Client: The target is the copper chaperone PCu(A)C from Piscirickettsiaceae: MKKNTLLSFFQNKSYAAAAILLSSLFISTMASAMSKDEASQIEVSNPYAREVPPGAMASASFMMLKNTSDHDIYLIEADSKVAKNVELHTHINDNGVMRMRQVPDIKIPAHGMAMLQPGGFHIMLIGLQQKLVKGENIQVKLTFKDGSHKTVTMPVKAIQGMGGMMHMHNM

The starting nanobody, numbered sequentially, is: QVQLAESGGGLVQPGGSLRLSCSASGGFFIGFQMGWYRQAPGKQRELVASIFLITGGDTNYADSVKGRFTISRDNVEKRVYLEMNNLKPEDTAVYYCNALTDSGNYWGQGTQVTVSS

Predicted complex (target, then binder):
Amino acid sequence: MKKNTLLSFFQNKSYAAAAILLSSLFISTMASAMSKDEASQIEVSNPYAREVPPGAMASASFMMLKNTSDHDIYLIEADSKVAKNVELHTHINDNGVMRMRQVPDIKIPAHGMAMLQPGGFHIMLIGLQQKLVKGENIQVKLTFKDGSHKTVTMPVKAIQGMGGMMHMHNM
Amino acid sequence: QVQLAESGGGLVQPGGSLRLSCSASGGFFIGFQMGWYRQAPGKQRELVASIFLITGGDTNYADSVKGRFTISRDNVEKRVYLEMNNLKPEDTAVYYCNALTDSGNYWGQGTQVTVSS
Repeated sequence: MKKNTLLSFFQNKSYAAAAILLSSLFISTMASAMSKDEASQIEVSNPYAREVPPGAMASASFMMLKNTSDHDIYLIEADSKVAKNVELHTHINDNGVMRMRQVPDIKIPAHGMAMLQPGGFHIMLIGLQQKLVKGENIQVKLTFKDGSHKTVTMPVKAIQGMGGMMHMHNM
Repeated sequence: QVQLAESGGGLVQPGGSLRLSCSASGGFFIGFQMGWYRQAPGKQRELVASIFLITGGDTNYADSVKGRFTISRDNVEKRVYLEMNNLKPEDTAVYYCNALTDSGNYWGQGTQVTVSS
């Protein structure tokens, strides 16, 4: 009878010691979780991919990237399962002819934004591996210079409605 | 706003050849891909050939035209060409030039190709 009381007391102390050790591990884990990476400081708005006719080899993706941090952030890579190759592009003036050119990165200024838009910076989806169907979603993974990443879900949108009269019915 | 104009269509005998031309106007020539589509009566518009404008000029052809048709470009003159050789009656269609740009998807008015004995 006296033995059971002593065993219960020792078992309770063991649980208390384990609880203290688990609490210290939990505190360390919470401290690590409060670190911020570059991807978490980028806000994405108005993302979309462009619908293209059947058999097109490429399309493009557009979005606004807002940087909420106090330092410049660089988008260095994008990827998507819908394309064999994904590239960051801009336009350059080559003796009066505007041409698309791949760039190694896109700068998103501290407390500023980068517009990925027609006629400017954009994401090229090259070697399309699936149809891009208007109204459906695709995913594009953005990778930043610190190695952090963010996956953006975006709708496929038709191109400018103003050009619709030149489109054939079964496009 | 890009505007596209096709030329070079016409009537030709089976086994003959045609060269289609597409010229772009209305701004800078800012395309990542140009191509040719065709539509025969009662059929859906289909890809014939396409060419990249932003890399080494990679091309794509419909299986039905491989080895007979060749797409090429001239960015200095803002033109895309389709050389069509060994034409067959089933190649009869309206041929449309297409430009894929970051600002839009543009089509020409079409040029008729008729292959008839």

Consultant: Every structure and outcome here comes from computation, not from an assay.

Client: The binder's Phe32 touches target Ala58, Ser59, Met100 and Met124, while its Asp102 hydrogen-bonds to target Arg50, His91 and Gly119. Is Phe32Leu/Asp102Asn predicted to hold the target more firmly than the reference, our starting design?

Consultant: No, far less firmly, the prediction says. No reliable complex emerges, and neither mutation can be blamed alone.

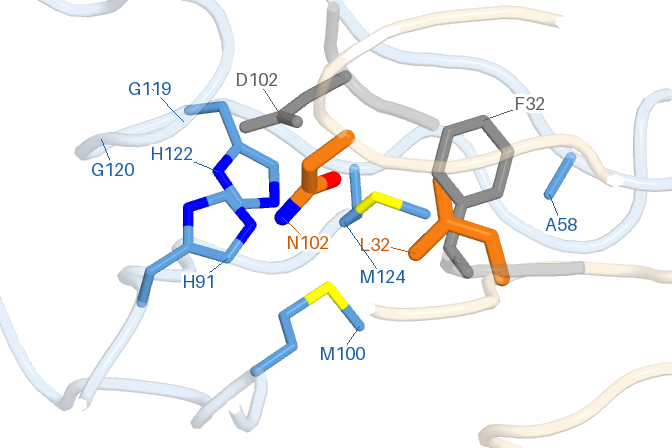
Phe32Leu/Asp102Asn near target Ala58, His91 and Met100, with old side chains gray, new ones orange and target residues blue. The close-ups each come from a single predicted structure, whose polar contacts are dashed; the text goes by what most predictions agree on, which may be fewer bonds.

Client: Ile30 lies against target His91, Met98 and Met100, and Asn105 against target Pro53 and Ile159. Characterise Ile30Pro/Asn105Ser.

Consultant: Very unfavourable: predicted binding suffers, and the placement is uncertain. Proline may distort CDR1, or serine may be too short.

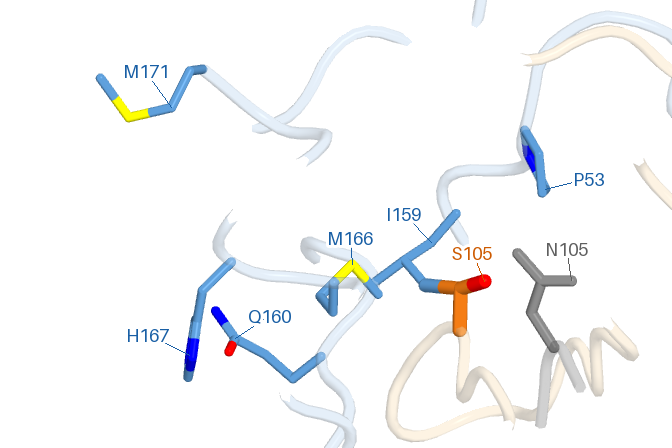
Asn105Ser near target Pro53 and Ile159.

Client: Asp102 also rests against target Phe62, Met100 and Pro118. Is Asp102Ser alone predicted to bind weaker or stronger?

Consultant: Much weaker, the prediction suggests, with no dependable pose. Serine may fill this pocket too poorly.

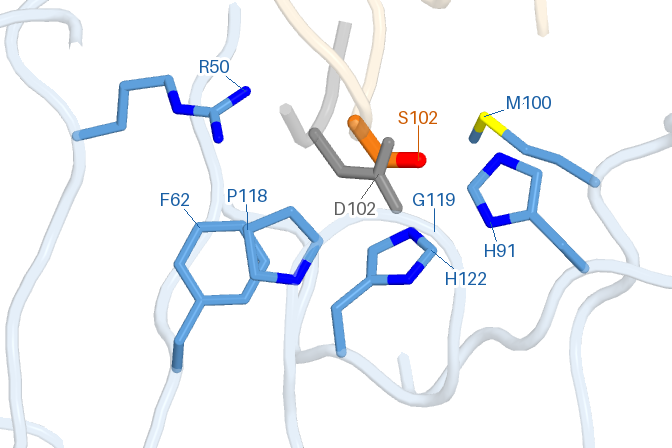
Asp102Ser amid target Phe62, His91 and Pro118.

Client: Asn105 meets target Pro53 and Ile159, while Tyr106 has no lasting contact. Does Asn105Lys/Tyr106His damage the interface?

Consultant: Yes, predicted binding suffers badly. Without a trustworthy complex, the cause stays open.

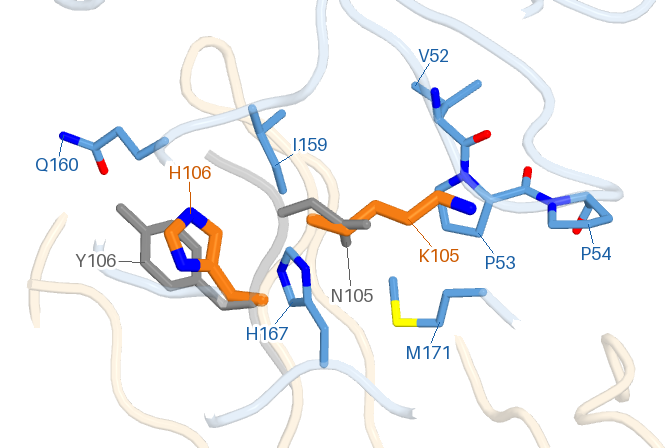
Asn105Lys/Tyr106His overlaid on the reference pose, near target Pro53 and Ile159.

Client: Gln33 touches target Met57 and hydrogen-bonds to its backbone. I'm curious whether Gln33Glu is expected to bind more firmly.

Consultant: Yes, far more firmly in the prediction, and it becomes the reference. Glu33 bonds to the backbone of both target Met57 and Ala58 and touches Ala56, while binder Asn105 gains a bond to target Arg50. A carboxylate accepts hydrogen bonds through both oxygens, which probably suits these backbone NH groups.

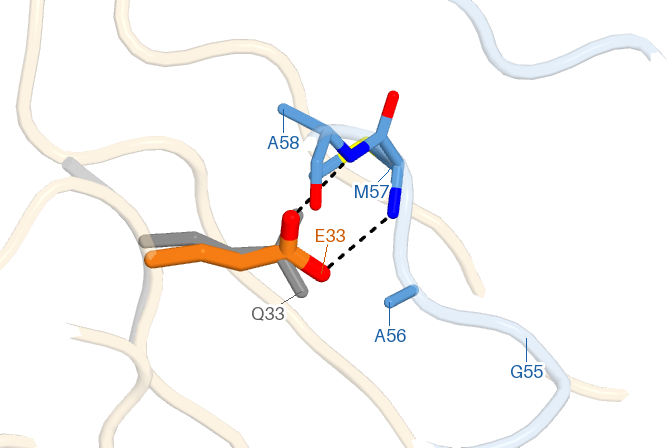
Gln33Glu beside target Ala56, Met57 and Ala58.

Client: Phe28 leans on target Met98, and Leu100 on target Val52 and Pro53. What is the effect of Phe28Val/Leu100Phe?

Consultant: Strongly unfavourable, as modelled, with no convincing pose. Phenylalanine might crowd the target loop, but valine could contribute too.

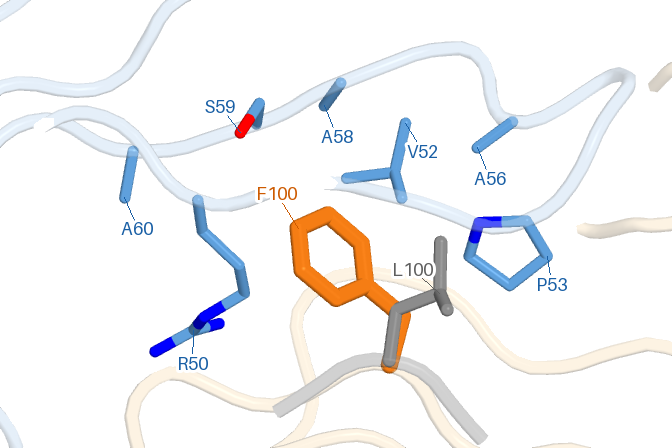
Leu100Phe near target Val52 and Pro53.

Client: Gly31 only grazes target Met100. Is Gly31Tyr modelled as weaker or stronger?

Consultant: Weaker, most likely. The tyrosine finds no stable partner, though binder Ile30 reaches target Arg99. CDR1 may need glycine's backbone freedom here.

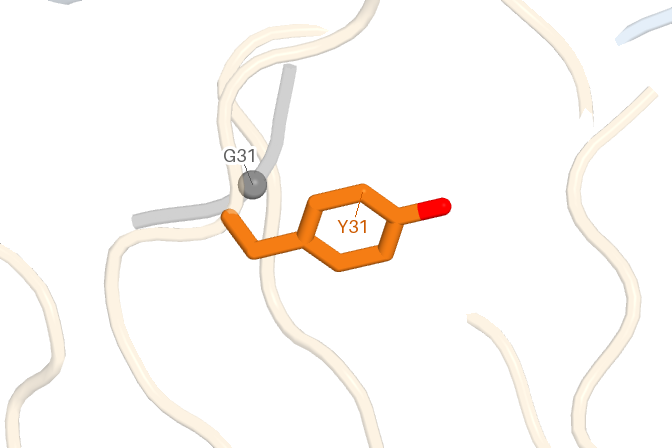
Gly31Tyr, with no target residue close enough to draw.

Client: Thr101 makes a backbone hydrogen bond with target Arg50, and Ser103 skims target Arg50, Pro118 and Ile159. Does Thr101Asn/Ser103Glu harm the interface?

Consultant: Yes, predicted binding suffers. Asn101 keeps the bond and Glu103 settles against target Pro118, but binder Tyr106 loses target Met162. Glutamate forms no salt bridge with Arg50, so its charge may go uncompensated, though neither mutation is isolated.

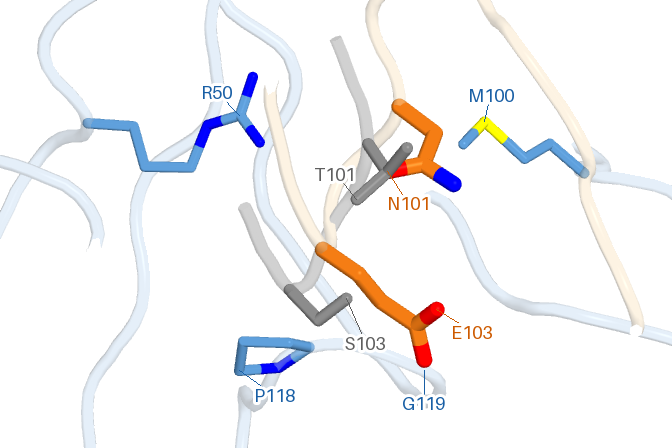
Thr101Asn/Ser103Glu near target Arg50 and Pro118.

Client: Glu33 bonds to the backbone of target Met57 and Ala58, and Ile54 touches target His89 and Met100. Is Glu33Ile/Ile54Asn expected to grip more firmly?

Consultant: No, the predicted grip is far looser. Ile33 only touches Met57, and Asn54 only Met100. The binder shifts, its Phe32 leaving target Ala58 and Ser59 for His91 and His122. Isoleucine's side chain cannot hydrogen-bond, which plausibly removes an anchor, while asparagine makes a greasy contact polar.

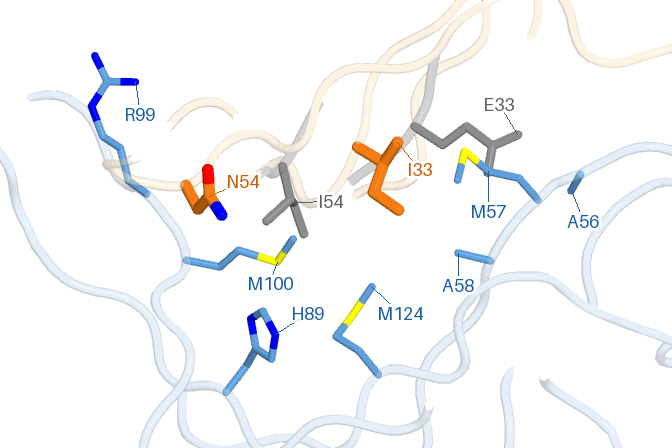
Glu33Ile/Ile54Asn near target Met57, Ala58 and Met100.

Client: Asp102 still bonds to target Arg50, His91 and Gly119. How would you characterise Asp102Lys?

Consultant: Very unfavourable in the model, which finds no credible complex. Lysine is probably too long for the pocket, and its charge may clash with target Arg50.

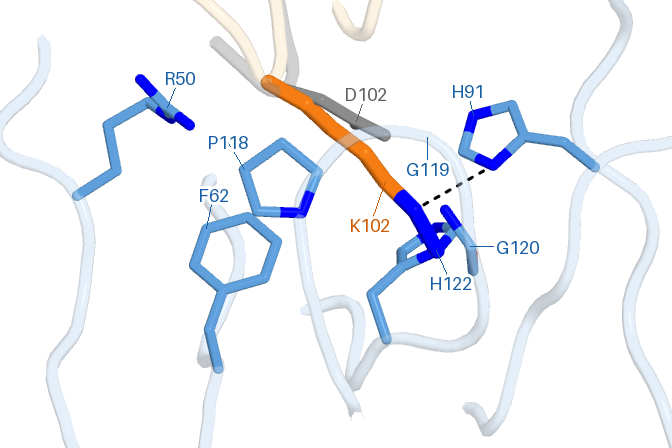
Asp102Lys amid target Arg50, His91 and His122.

Client: Phe29 has no regular partner, while Phe52 contacts target Ala58, Met124 and Ile126. Is Phe29Leu/Phe52Leu expected to be weaker or stronger?

Consultant: Stronger, by prediction, so this is the new reference. Leu29 still lacks a partner, Leu52 meets target Met57, and binder Ile54 takes over target Met124 and Ile126. The smaller residue at 52 may let CDR2 settle, though either mutation could be responsible.

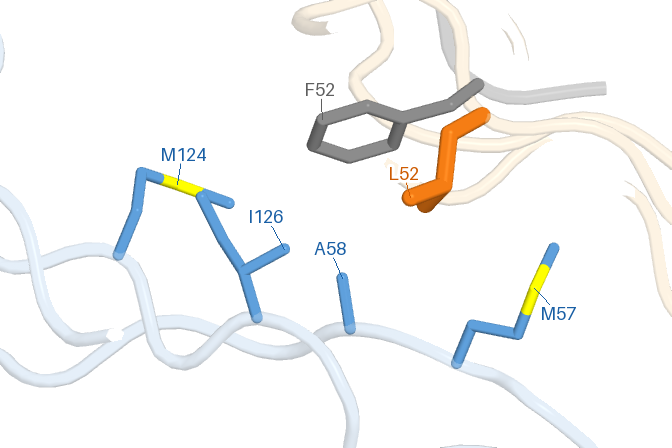
Phe52Leu near target Met57, Met124 and Ile126.

Client: Asp102 bonds to target His91 among Phe62, Met100 and Pro118, and Ser103 brushes target Arg50 and Pro118. Can you tell me whether Asp102Thr/Ser103Ala damages the interface?

Consultant: No, it is predicted to benefit binding, and it becomes the reference. Thr102 keeps the bonds to target Arg50 and Gly119, trading the His91 bond for packing against His91 and His122. Ala103 stays peripheral. Binder Phe28 and Ile30 now pair backbone to backbone with target Met98. Threonine's methyl may fill space that serine leaves empty, but Ala103 and the intervening mutations cloud that comparison.

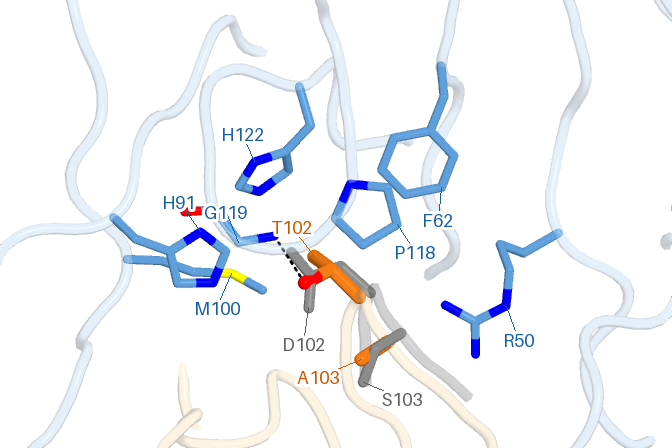
Asp102Thr/Ser103Ala amid target Phe62, His91 and His122.

Client: Phe28 and Gly104 make backbone hydrogen bonds with target Met98 and Arg50, respectively. Is Phe28Leu/Gly104Ser predicted to bind more firmly?

Consultant: No, about as firmly, as computed, so the reference stays. Both bonds survive, presumably because they need no particular side chain.

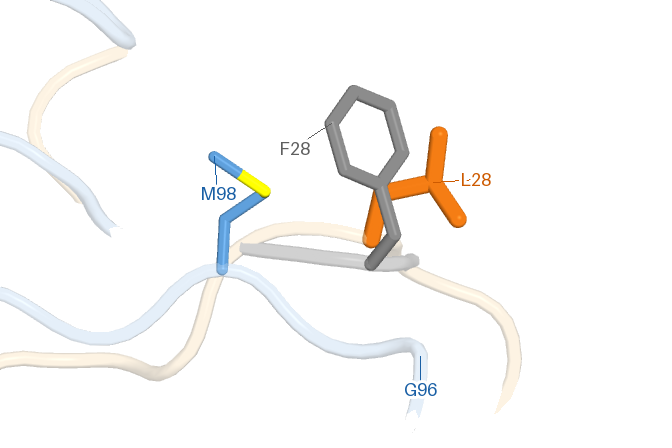
Phe28Leu near target Gly96 and Met98.

Client: Leu29 now contacts target His91, Met98 and Gly119, and Tyr106 touches target Gly161. Characterise Leu29Glu/Tyr106Asp.

Consultant: Neutral: predicted binding is about unaltered, and the reference stands. Glu29 hydrogen-bonds to target His91, Asp106 just reaches target Met162, and binder Asn105 loses its bonds to target Arg50 and Glu51. Gains and losses may cancel.

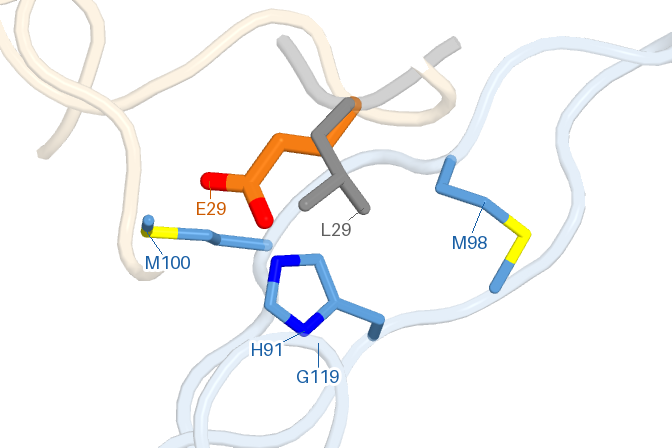
Leu29Glu beside target His91 and Met98.

Client: With Tyr106 lying against target Gly161, is Tyr106Arg computed to be weaker or stronger?

Consultant: Weaker, most likely. Arg106 only grazes target Gln160, and binder Thr102 loses target Met100. Aspartate was tolerated in the paired mutant, so positive charge may matter more than the missing ring.

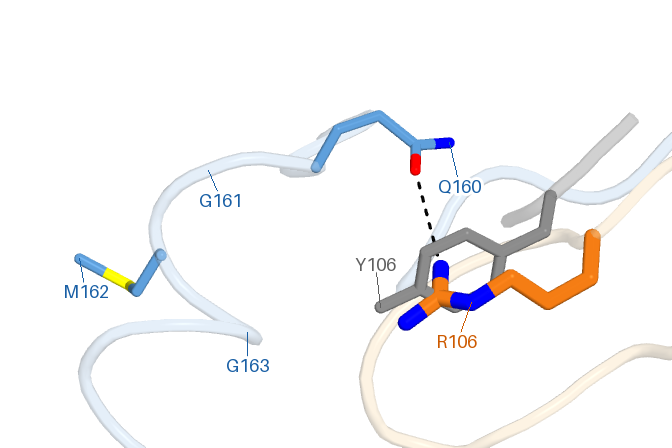
Tyr106Arg near target Gln160 and Gly161.

Client: Phe32 covers target Ala58, Ser59, Met100 and Met124, while Ile51 scarcely meets target Met57. Does Phe32Ile/Ile51Tyr hurt the interface?

Consultant: Yes, predicted binding suffers greatly. Ile32 loses target Ser59, and Tyr51 gains nothing. Binder Leu29 slips off target Met98 and Gly119, and Leu100 off Pro53. Isoleucine may not replace the broad ring, or tyrosine may disturb the nanobody's fold.

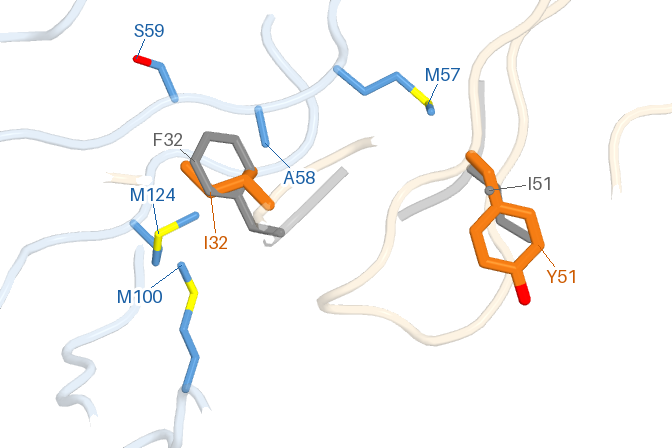
Phe32Ile/Ile51Tyr near target Met57, Ser59 and Met100.

Client: Which design is best overall?

Consultant: The one carrying Phe29Leu/Gln33Glu/Phe52Leu/Asp102Thr/Ser103Ala, predicted to bind far better than the start: QVQLAESGGGLVQPGGSLRLSCSASGGFLIGFEMGWYRQAPGKQRELVASILLITGGDTNYADSVKGRFTISRDNVEKRVYLEMNNLKPEDTAVYYCNALTTAGNYWGQGTQVTVSS

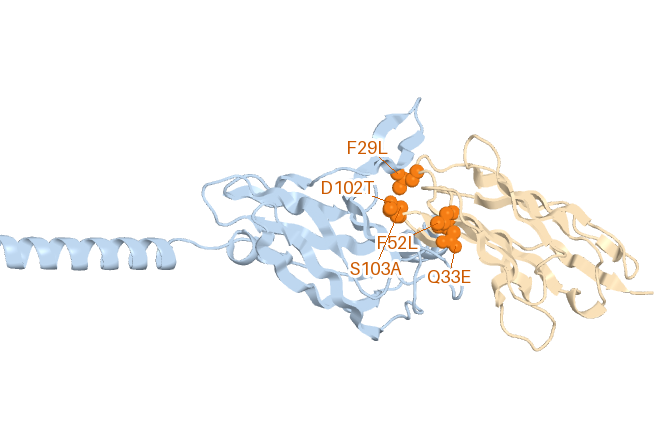
The final complex, with the target pale blue, the binder pale orange and mutated side chains as orange spheres.

Client: What does this target want from a binder?

Consultant: The predictions favour glutamate at binder position 33, facing the backbone of target Met57 and Ala58; this is the only isolated gain. At 102 they favour threonine, paired with Ala103, in the pocket lined by target Phe62, His91 and His122. Backbone bonds tie CDR1 to target Met98 and CDR3 to target Arg50, with some side-chain freedom at 28 and 104.

On evidence from paired mutations, they also favour hydrophobic side chains: Phe32 over target Met100 and Met124, Leu52 by Met57, Ile54 by Ile126, and Leu100 by Val52 and Pro53. They disfavour serine or lysine at 102, tyrosine at 31 and arginine at 106. Both mutants replacing Phe32, and both replacing Asn105, are predicted to fare badly, although each carries another mutation.